Scientist: The target is an EVE domain-containing protein from the DPANN group.

Target sequence: MVDSYVMSIKEVYGLNLLNGKSMWEYRRRKSKINTGDKIILYATAPNKKLIGEFIVGKVLIGTPNSIWNKTKRDICYKKNEVVPYLESGNYPIAFQVSNPKKYLPEISVKNIPGFKPPMSYCRAPESLCPIKQQKLL

Starting minibinder: NRELEILERIQERLERELEAARAENAKKPKKPPIYNEDKKIDKILDKADEVQDMMEDVEERIRREEEERNQ

Co-folded model of the target and the binder:
Amino acid sequence: MVDSYVMSIKEVYGLNLLNGKSMWEYRRRKSKINTGDKIILYATAPNKKLIGEFIVGKVLIGTPNSIWNKTKRDICYKKNEVVPYLESGNYPIAFQVSNPKKYLPEISVKNIPGFKPPMSYCRAPESLCPIKQQKLL
Amino acid sequence: NRELEILERIQERLERELEAARAENAKKPKKPPIYNEDKKIDKILDKADEVQDMMEDVEERIRREEEERNQ
């Protein structure tokens, strides 16, 4: 079973994932997110919109330095930015980005019944499945 | 039910703390945001992840109990 999640992210980092400038999303806490899951990106204030999605590829768990060494060629950030970020948490993790898809237009969450944007991440409500309907009707 | 209400109240408190911390962080001299969050913001987000995980565990338990009651 493939699960869908919404992740909150600063717009610039989210766009780096969607535009291919970085192929890894770093997190610092254990989660239920796994390979094959869909991640819907919510850009936090000031944007406050869903900006795109990707499918989770590899999931790397380890020390900050081991994650840095495995990901450094695929990102647009420096070691002194990534390693201290990962060190500040209790569970360094990196999610590989595959099949990034930018939403055009970006989607306001006010029109999604019962949905409250997460501080960090949450399971996506079933109502977010229609976001993919940018396909043919 | 009661566990979920308690967790929701904790989550709401964390949301208010996050908003205040981000407002204060916005007053600092700006450099391009890289994975360089304020330490206070990072700790609030770590706690938010913990609360979210607990809420999902409670929701799964409730779902399982409803399935047992129906079958």

Nothing here is measured: the structures and all effects on binding are computed predictions.

How does the binder fare with Pro33Leu?

Colleague: It is predicted to be harmless, with no real gain. In the binder's loop, Pro33 has a backbone hydrogen bond to target Tyr13, whereas leucine lies against target Glu81. Binder Asp46 also gains a salt bridge to target Arg29. These changes may cancel out, and the starting design remains the incumbent.

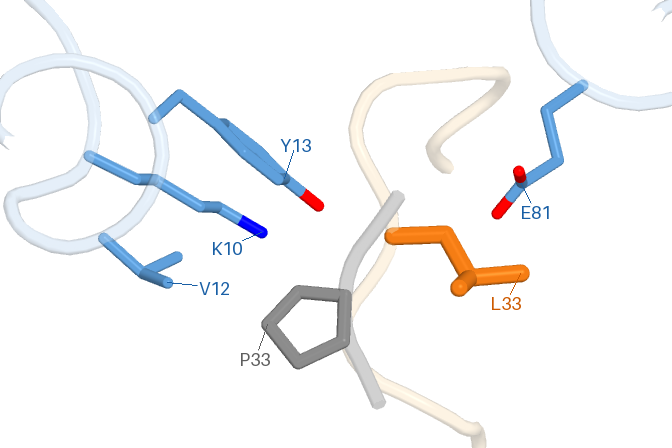
Pro33Leu, with the old side chain gray, the new one orange, and target Lys10, Val12, Tyr13 and Glu81 blue. The close-ups each come from a single predicted structure, whose polar contacts are dashed; the text counts only contacts that most of the models share.

Scientist: What about Glu15Tyr+Glu37Gln?

Colleague: Predicted affinity holds about level, so neither is kept. On the binder's first helix, Tyr15 gives up a salt bridge to target Lys116, but rests on Lys116 and Met119 and hydrogen-bonds to the Pro117 backbone. In the loop, Gln37 trades a salt bridge with target Lys10 for contact with Tyr85. The new contacts seem only to offset the lost charge pairs.

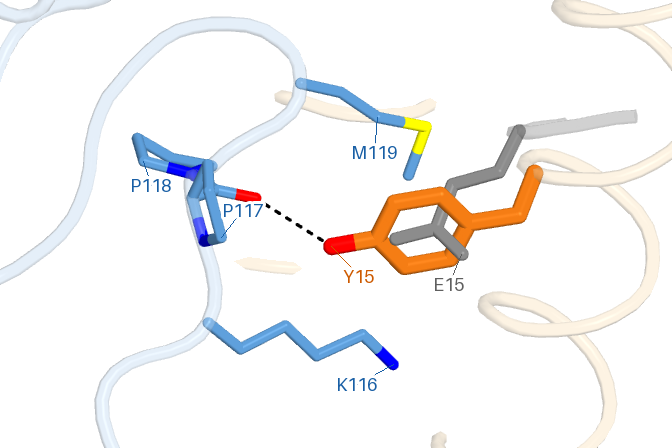
Glu15Tyr beside target Lys116, Pro117, Pro118 and Met119.

Scientist: And Ile34Leu+Asp53Trp?

Colleague: This candidate outperforms the start in silico and becomes the incumbent. Loop residue Leu34 keeps isoleucine's contacts with target Tyr13, Tyr77 and Glu81. On the binder's second helix, Asp53 hardly reaches the target, while tryptophan spreads across target Lys30, Ser31 and Lys32. A broad ring can cover the hydrocarbon parts of lysines, which may explain the gain, though neither substitution is tried alone.

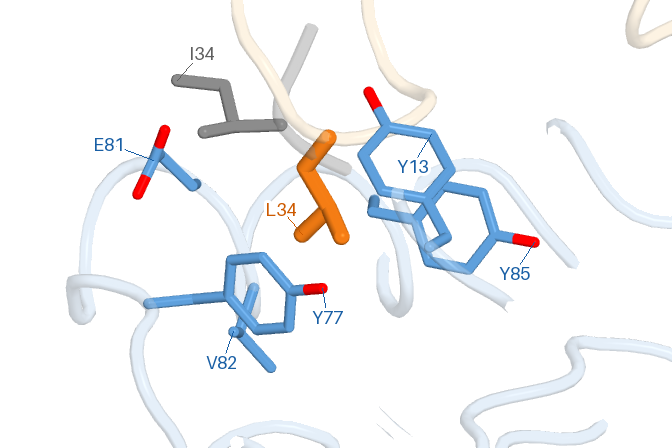
Ile34Leu among target Tyr13, Tyr77, Glu81, Val82 and Tyr85.

Scientist: What does Leu14Phe do to that design?

Colleague: It is predicted to be harmful. Leu14, on the first helix, sits against target Met119, but with phenylalanine the binder cannot be placed reliably. The ring may suit that spot less well, although there are no trustworthy new contacts to show why. Leucine stays.

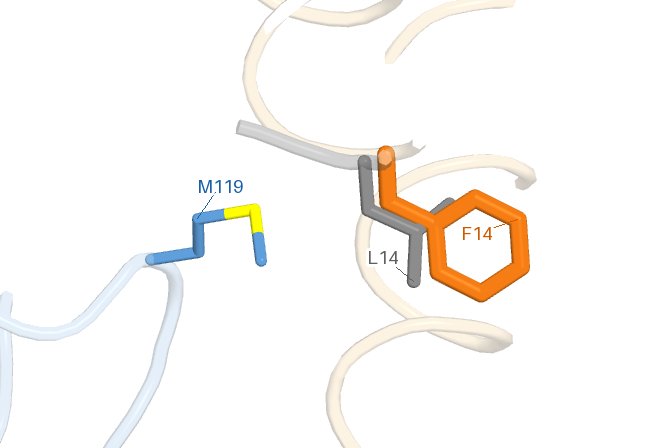
Leu14Phe next to target Met119.

Scientist: Suppose it comes in a pair, Leu14Phe+Glu50Asp?

Colleague: The pair also underperforms in silico and is dropped. Here binder Phe14 does contact target Met119. On the second helix, Glu50 only grazes target Arg29, and the shorter aspartate has no lasting contact. Phenylalanine is the likelier culprit, given its result alone.

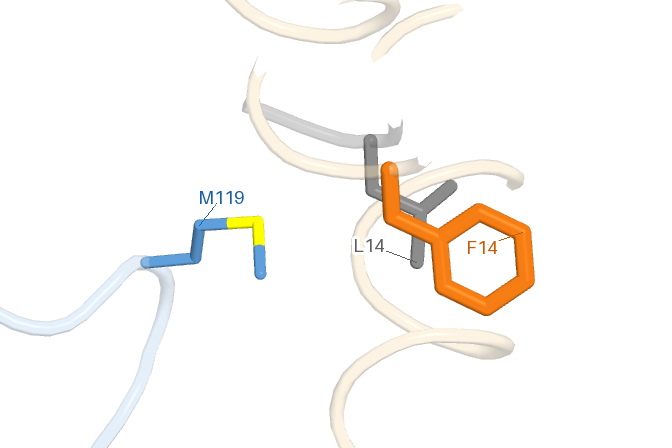
Leu14Phe, from the paired substitution, with target Met119.

Scientist: How does Asp42Trp turn out?

Colleague: Predicted affinity rises, and Trp42 is carried forward. Aspartate at this second-helix position forms a salt bridge with target Arg28. Tryptophan still lies against that arginine, has a backbone hydrogen bond to it, and reaches target Tyr85 and Ser88. Binder Asp49 also gains a salt bridge to target Arg27. The wider packing plausibly helps outweigh the polar contacts lost at binder Leu34, Glu37 and Asp46.

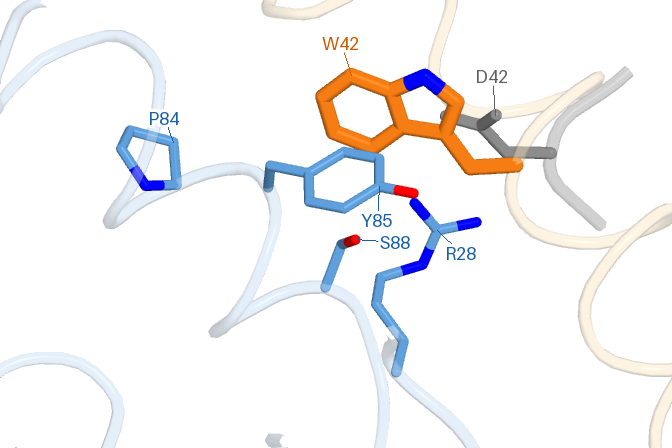
Asp42Trp with target Arg28, Pro84, Tyr85 and Ser88.

Scientist: What happens with Leu14His?

Colleague: The modelled interface deteriorates, so the incumbent stands. Histidine touches target Met119 as leucine does, but binder Asp49 loses its bridge to target Arg27, and binder Glu56 leaves target Arg123. Since both a polar and a nonpolar ring fare worse, leucine's shape may be what suits the methionine.

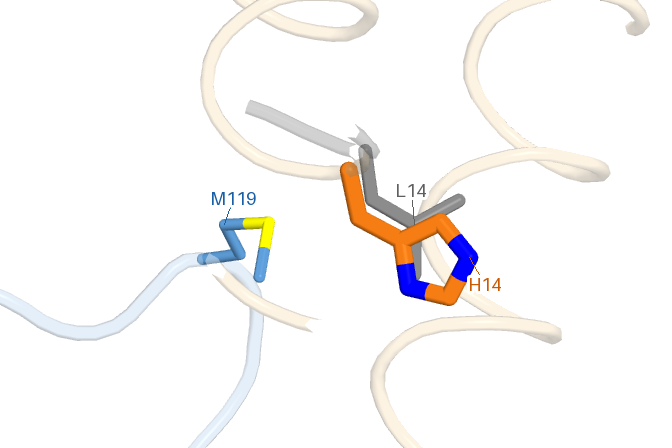
Leu14His alongside target Met119.

Scientist: And the candidate with Asp57Glu+Glu68Arg?

Colleague: The modelled interface improves, and both substitutions join the incumbent. Both lie on the second helix. Glu57 keeps aspartate's salt bridge to target Lys32 and, being one methylene longer, also nestles against that lysine. Binder position 68 has no persistent target contact before or after. The added reach is the visible explanation, but an indirect contribution from Arg68 cannot be excluded.

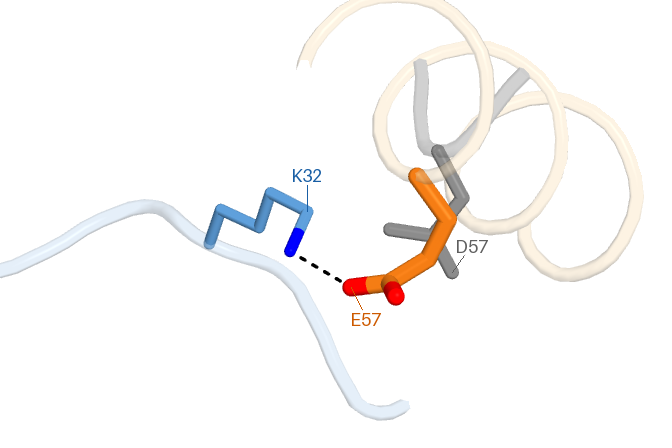
Asp57Glu beside target Lys32.

Scientist: What comes of Glu50Arg+Glu56Phe?

Colleague: Predicted affinity falls sharply, and the pair is discarded. In the incumbent, Glu50 forms a salt bridge with target Arg29; arginine loses it and may be repelled by this basic patch. Further along the second helix, Phe56 keeps glutamate's contacts with target Lys32 and Arg123 and adds Tyr5, Tyr121 and Cys122, while binder Glu57 loses its packing against target Lys32. Extra contact is no guarantee of a gain, and either substitution could be responsible.

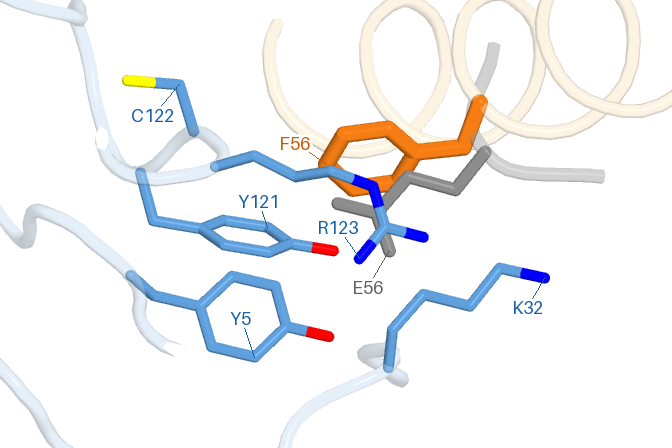
Glu56Phe amid target Tyr5, Lys32, Tyr121, Cys122 and Arg123.

Scientist: And Glu50Trp+Glu56Gln, at the same positions?

Colleague: That roughly matches the incumbent in silico and is not adopted. Binder Trp50 merely brushes target Arg29, while Gln56 stays against target Lys32 and Arg123 and hydrogen-bonds to Tyr5. Both acids can therefore be replaced together, which suggests that the previous drop reflects the added positive charge or the ring at 56 more than the missing salt bridge.

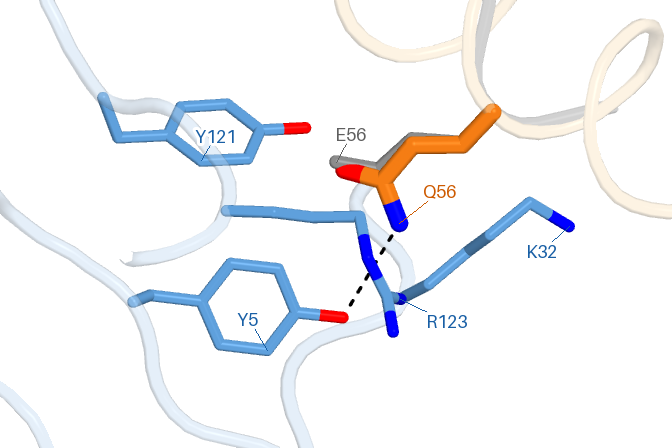
Glu56Gln with target Tyr5, Lys32, Tyr121 and Arg123.

Scientist: How about Trp42Tyr+Gln52Ile?

Colleague: This candidate underperforms by a wide margin in silico and is set aside. Binder Tyr42 retains target Arg28 and Tyr85 but no longer reaches Ser88. On the same helix, Gln52 contacts target Tyr121 and Cys122, whereas isoleucine meets only Tyr121. Both side chains cover less of the target, and isoleucine's branching near the backbone may fit poorly, but their effects cannot be separated.

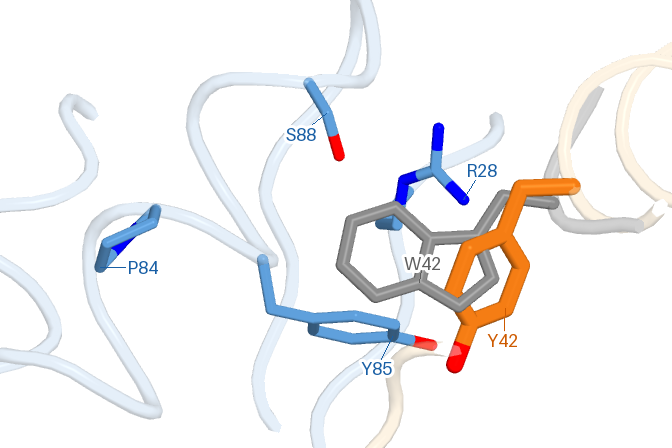
Trp42Tyr near target Arg28, Pro84, Tyr85 and Ser88.

Scientist: What is the prediction for Glu59Asp?

Colleague: It is predicted to be harmless, and the incumbent is unchanged. Glu59, on the second helix, only skims target Arg123, and aspartate makes no stable contact. There is apparently little to lose at this edge of the interface.

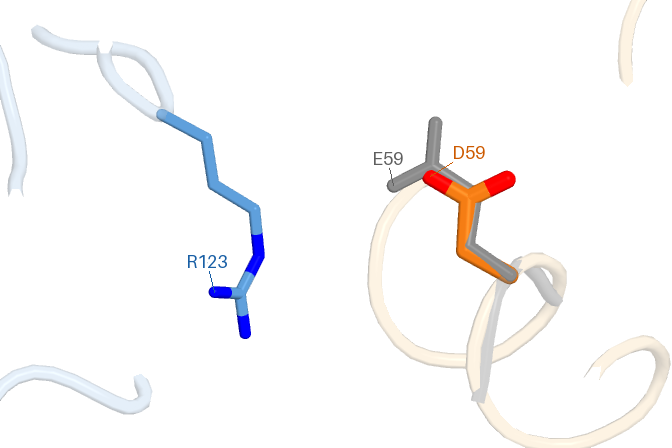
Glu59Asp and target Arg123.

Scientist: And Glu15Lys?

Colleague: Predicted affinity falls, so glutamate stays. Binder Glu15 pairs with target Lys116 and leans on Met119. Lysine loses the salt bridge and scarcely meets the methionine. The earlier tyrosine also loses the bridge but supplies other contacts; lysine offers no such replacement and probably faces charge repulsion as well.

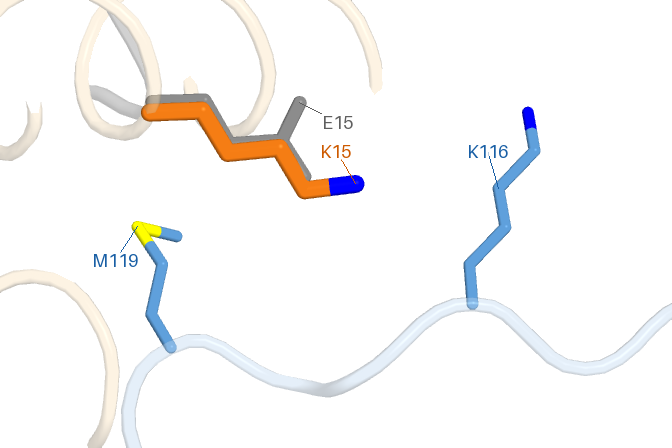
Glu15Lys with target Lys116 and Met119.

Scientist: Where does Tyr35Gln+Trp42Asp land?

Colleague: It is predicted to be harmful, and neither is retained. In the binder's loop, Tyr35 rests on target Tyr85, while glutamine makes only glancing contact with Tyr13 and Tyr85. Binder Asp42 recovers its salt bridge to target Arg28 but gives up tryptophan's packing. Undoing a substitution that helps on its own is the likely cost.

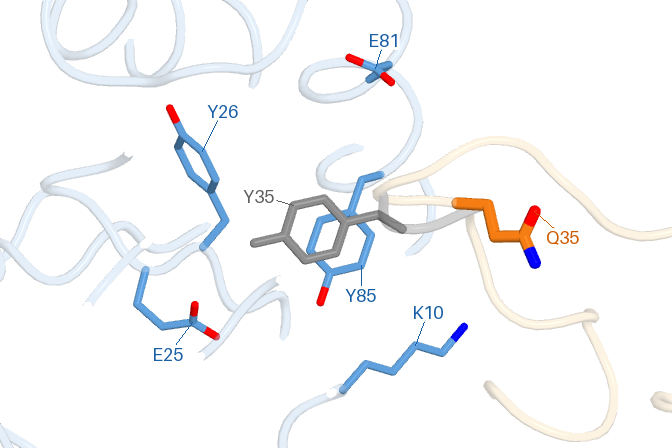
Tyr35Gln with target Lys10, Glu25, Tyr26, Glu81 and Tyr85.

Scientist: What about Tyr35Gln+Glu50Ser?

Colleague: Predicted affinity is about the same, and the incumbent remains. Binder Gln35 contacts target Glu81 in place of Tyr85, and Ser50 replaces the salt bridge to target Arg29 with a hydrogen bond. Glutamine is tolerated here with Trp42 present, which supports blaming the previous loss on position 42.

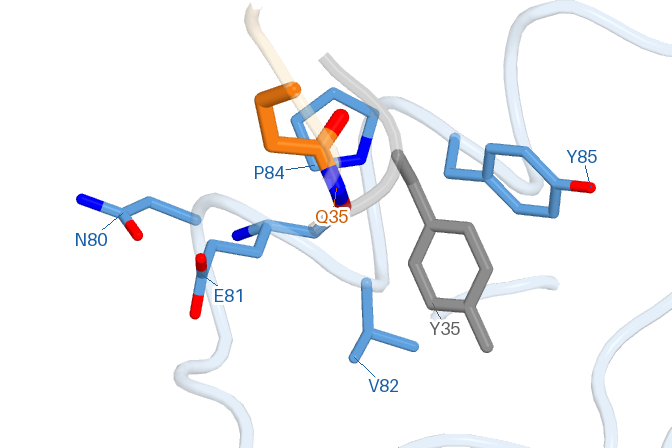
Tyr35Gln, with the old binder overlaid on the new pose, near target Asn80, Glu81, Val82, Pro84 and Tyr85.

Scientist: And Leu14Ile+Ala48Leu?

Colleague: The modelled interface deteriorates severely, and the pair is rejected. In the incumbent, Leu14 and Ala48 meet target Met119 from the first and second helices. The candidate has no dependable bound arrangement, so contacts cannot explain the result. Reshaping one side chain while enlarging the other may leave too little room for the methionine, or disturb how the helices fit together.

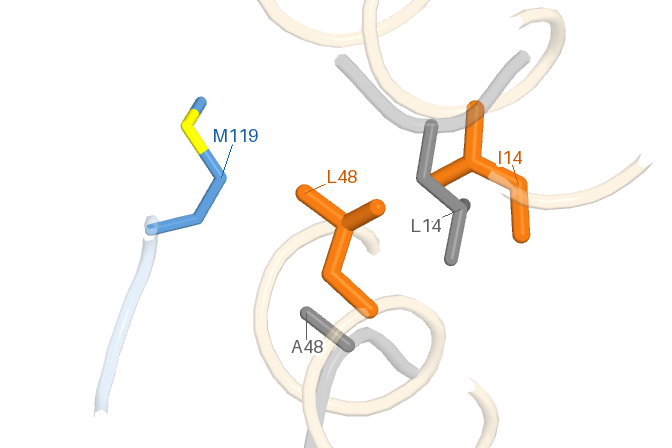
Leu14Ile+Ala48Leu around target Met119.

Scientist: Which design is best overall?

Colleague: The one carrying Ile34Leu+Asp42Trp+Asp53Trp+Asp57Glu+Glu68Arg. It far outperforms the start in silico, though confidence in its predicted interface is moderate.

Final sequence: NRELEILERIQERLERELEAARAENAKKPKKPPLYNEDKKIWKILDKADEVQWMMEEVEERIRREEERRNQ

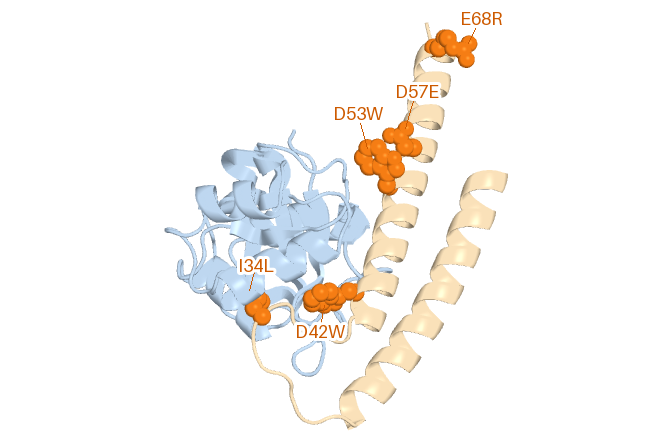
The final complex, with the target pale blue, the binder pale orange, and side chains that differ from the start as orange spheres.

Scientist: So what does this target want from a binder?

Colleague: The predictions favor a close-fitting nonpolar cradle for target Met119, built from binder Leu14, Leu18, Leu45 and the small Ala48, with Glu15 alongside to pair with target Lys116. They favor tryptophan at 42, spanning target Arg28, Tyr85 and Ser88, and probably at 53, over target Lys30 to Lys32. Acids on the second helix complement the basic surface: binder Asp46, Asp49, Glu50 and Glu57 pair with target Arg28, Arg27, Arg29 and Lys32, respectively. Binder Gln52 and Glu56 cover the target strand from Tyr121 to Arg123.

Binder positions 33, 35, 37 and 59 appear more forgiving, and 50 accepts uncharged replacements in the pairs tried. The predictions argue against phenylalanine or histidine at 14, lysine at 15, and giving up Trp42. The pairs Glu50Arg+Glu56Phe, Trp42Tyr+Gln52Ile and Leu14Ile+Ala48Leu are the ones most to avoid, although the cost of each substitution within them remains unknown.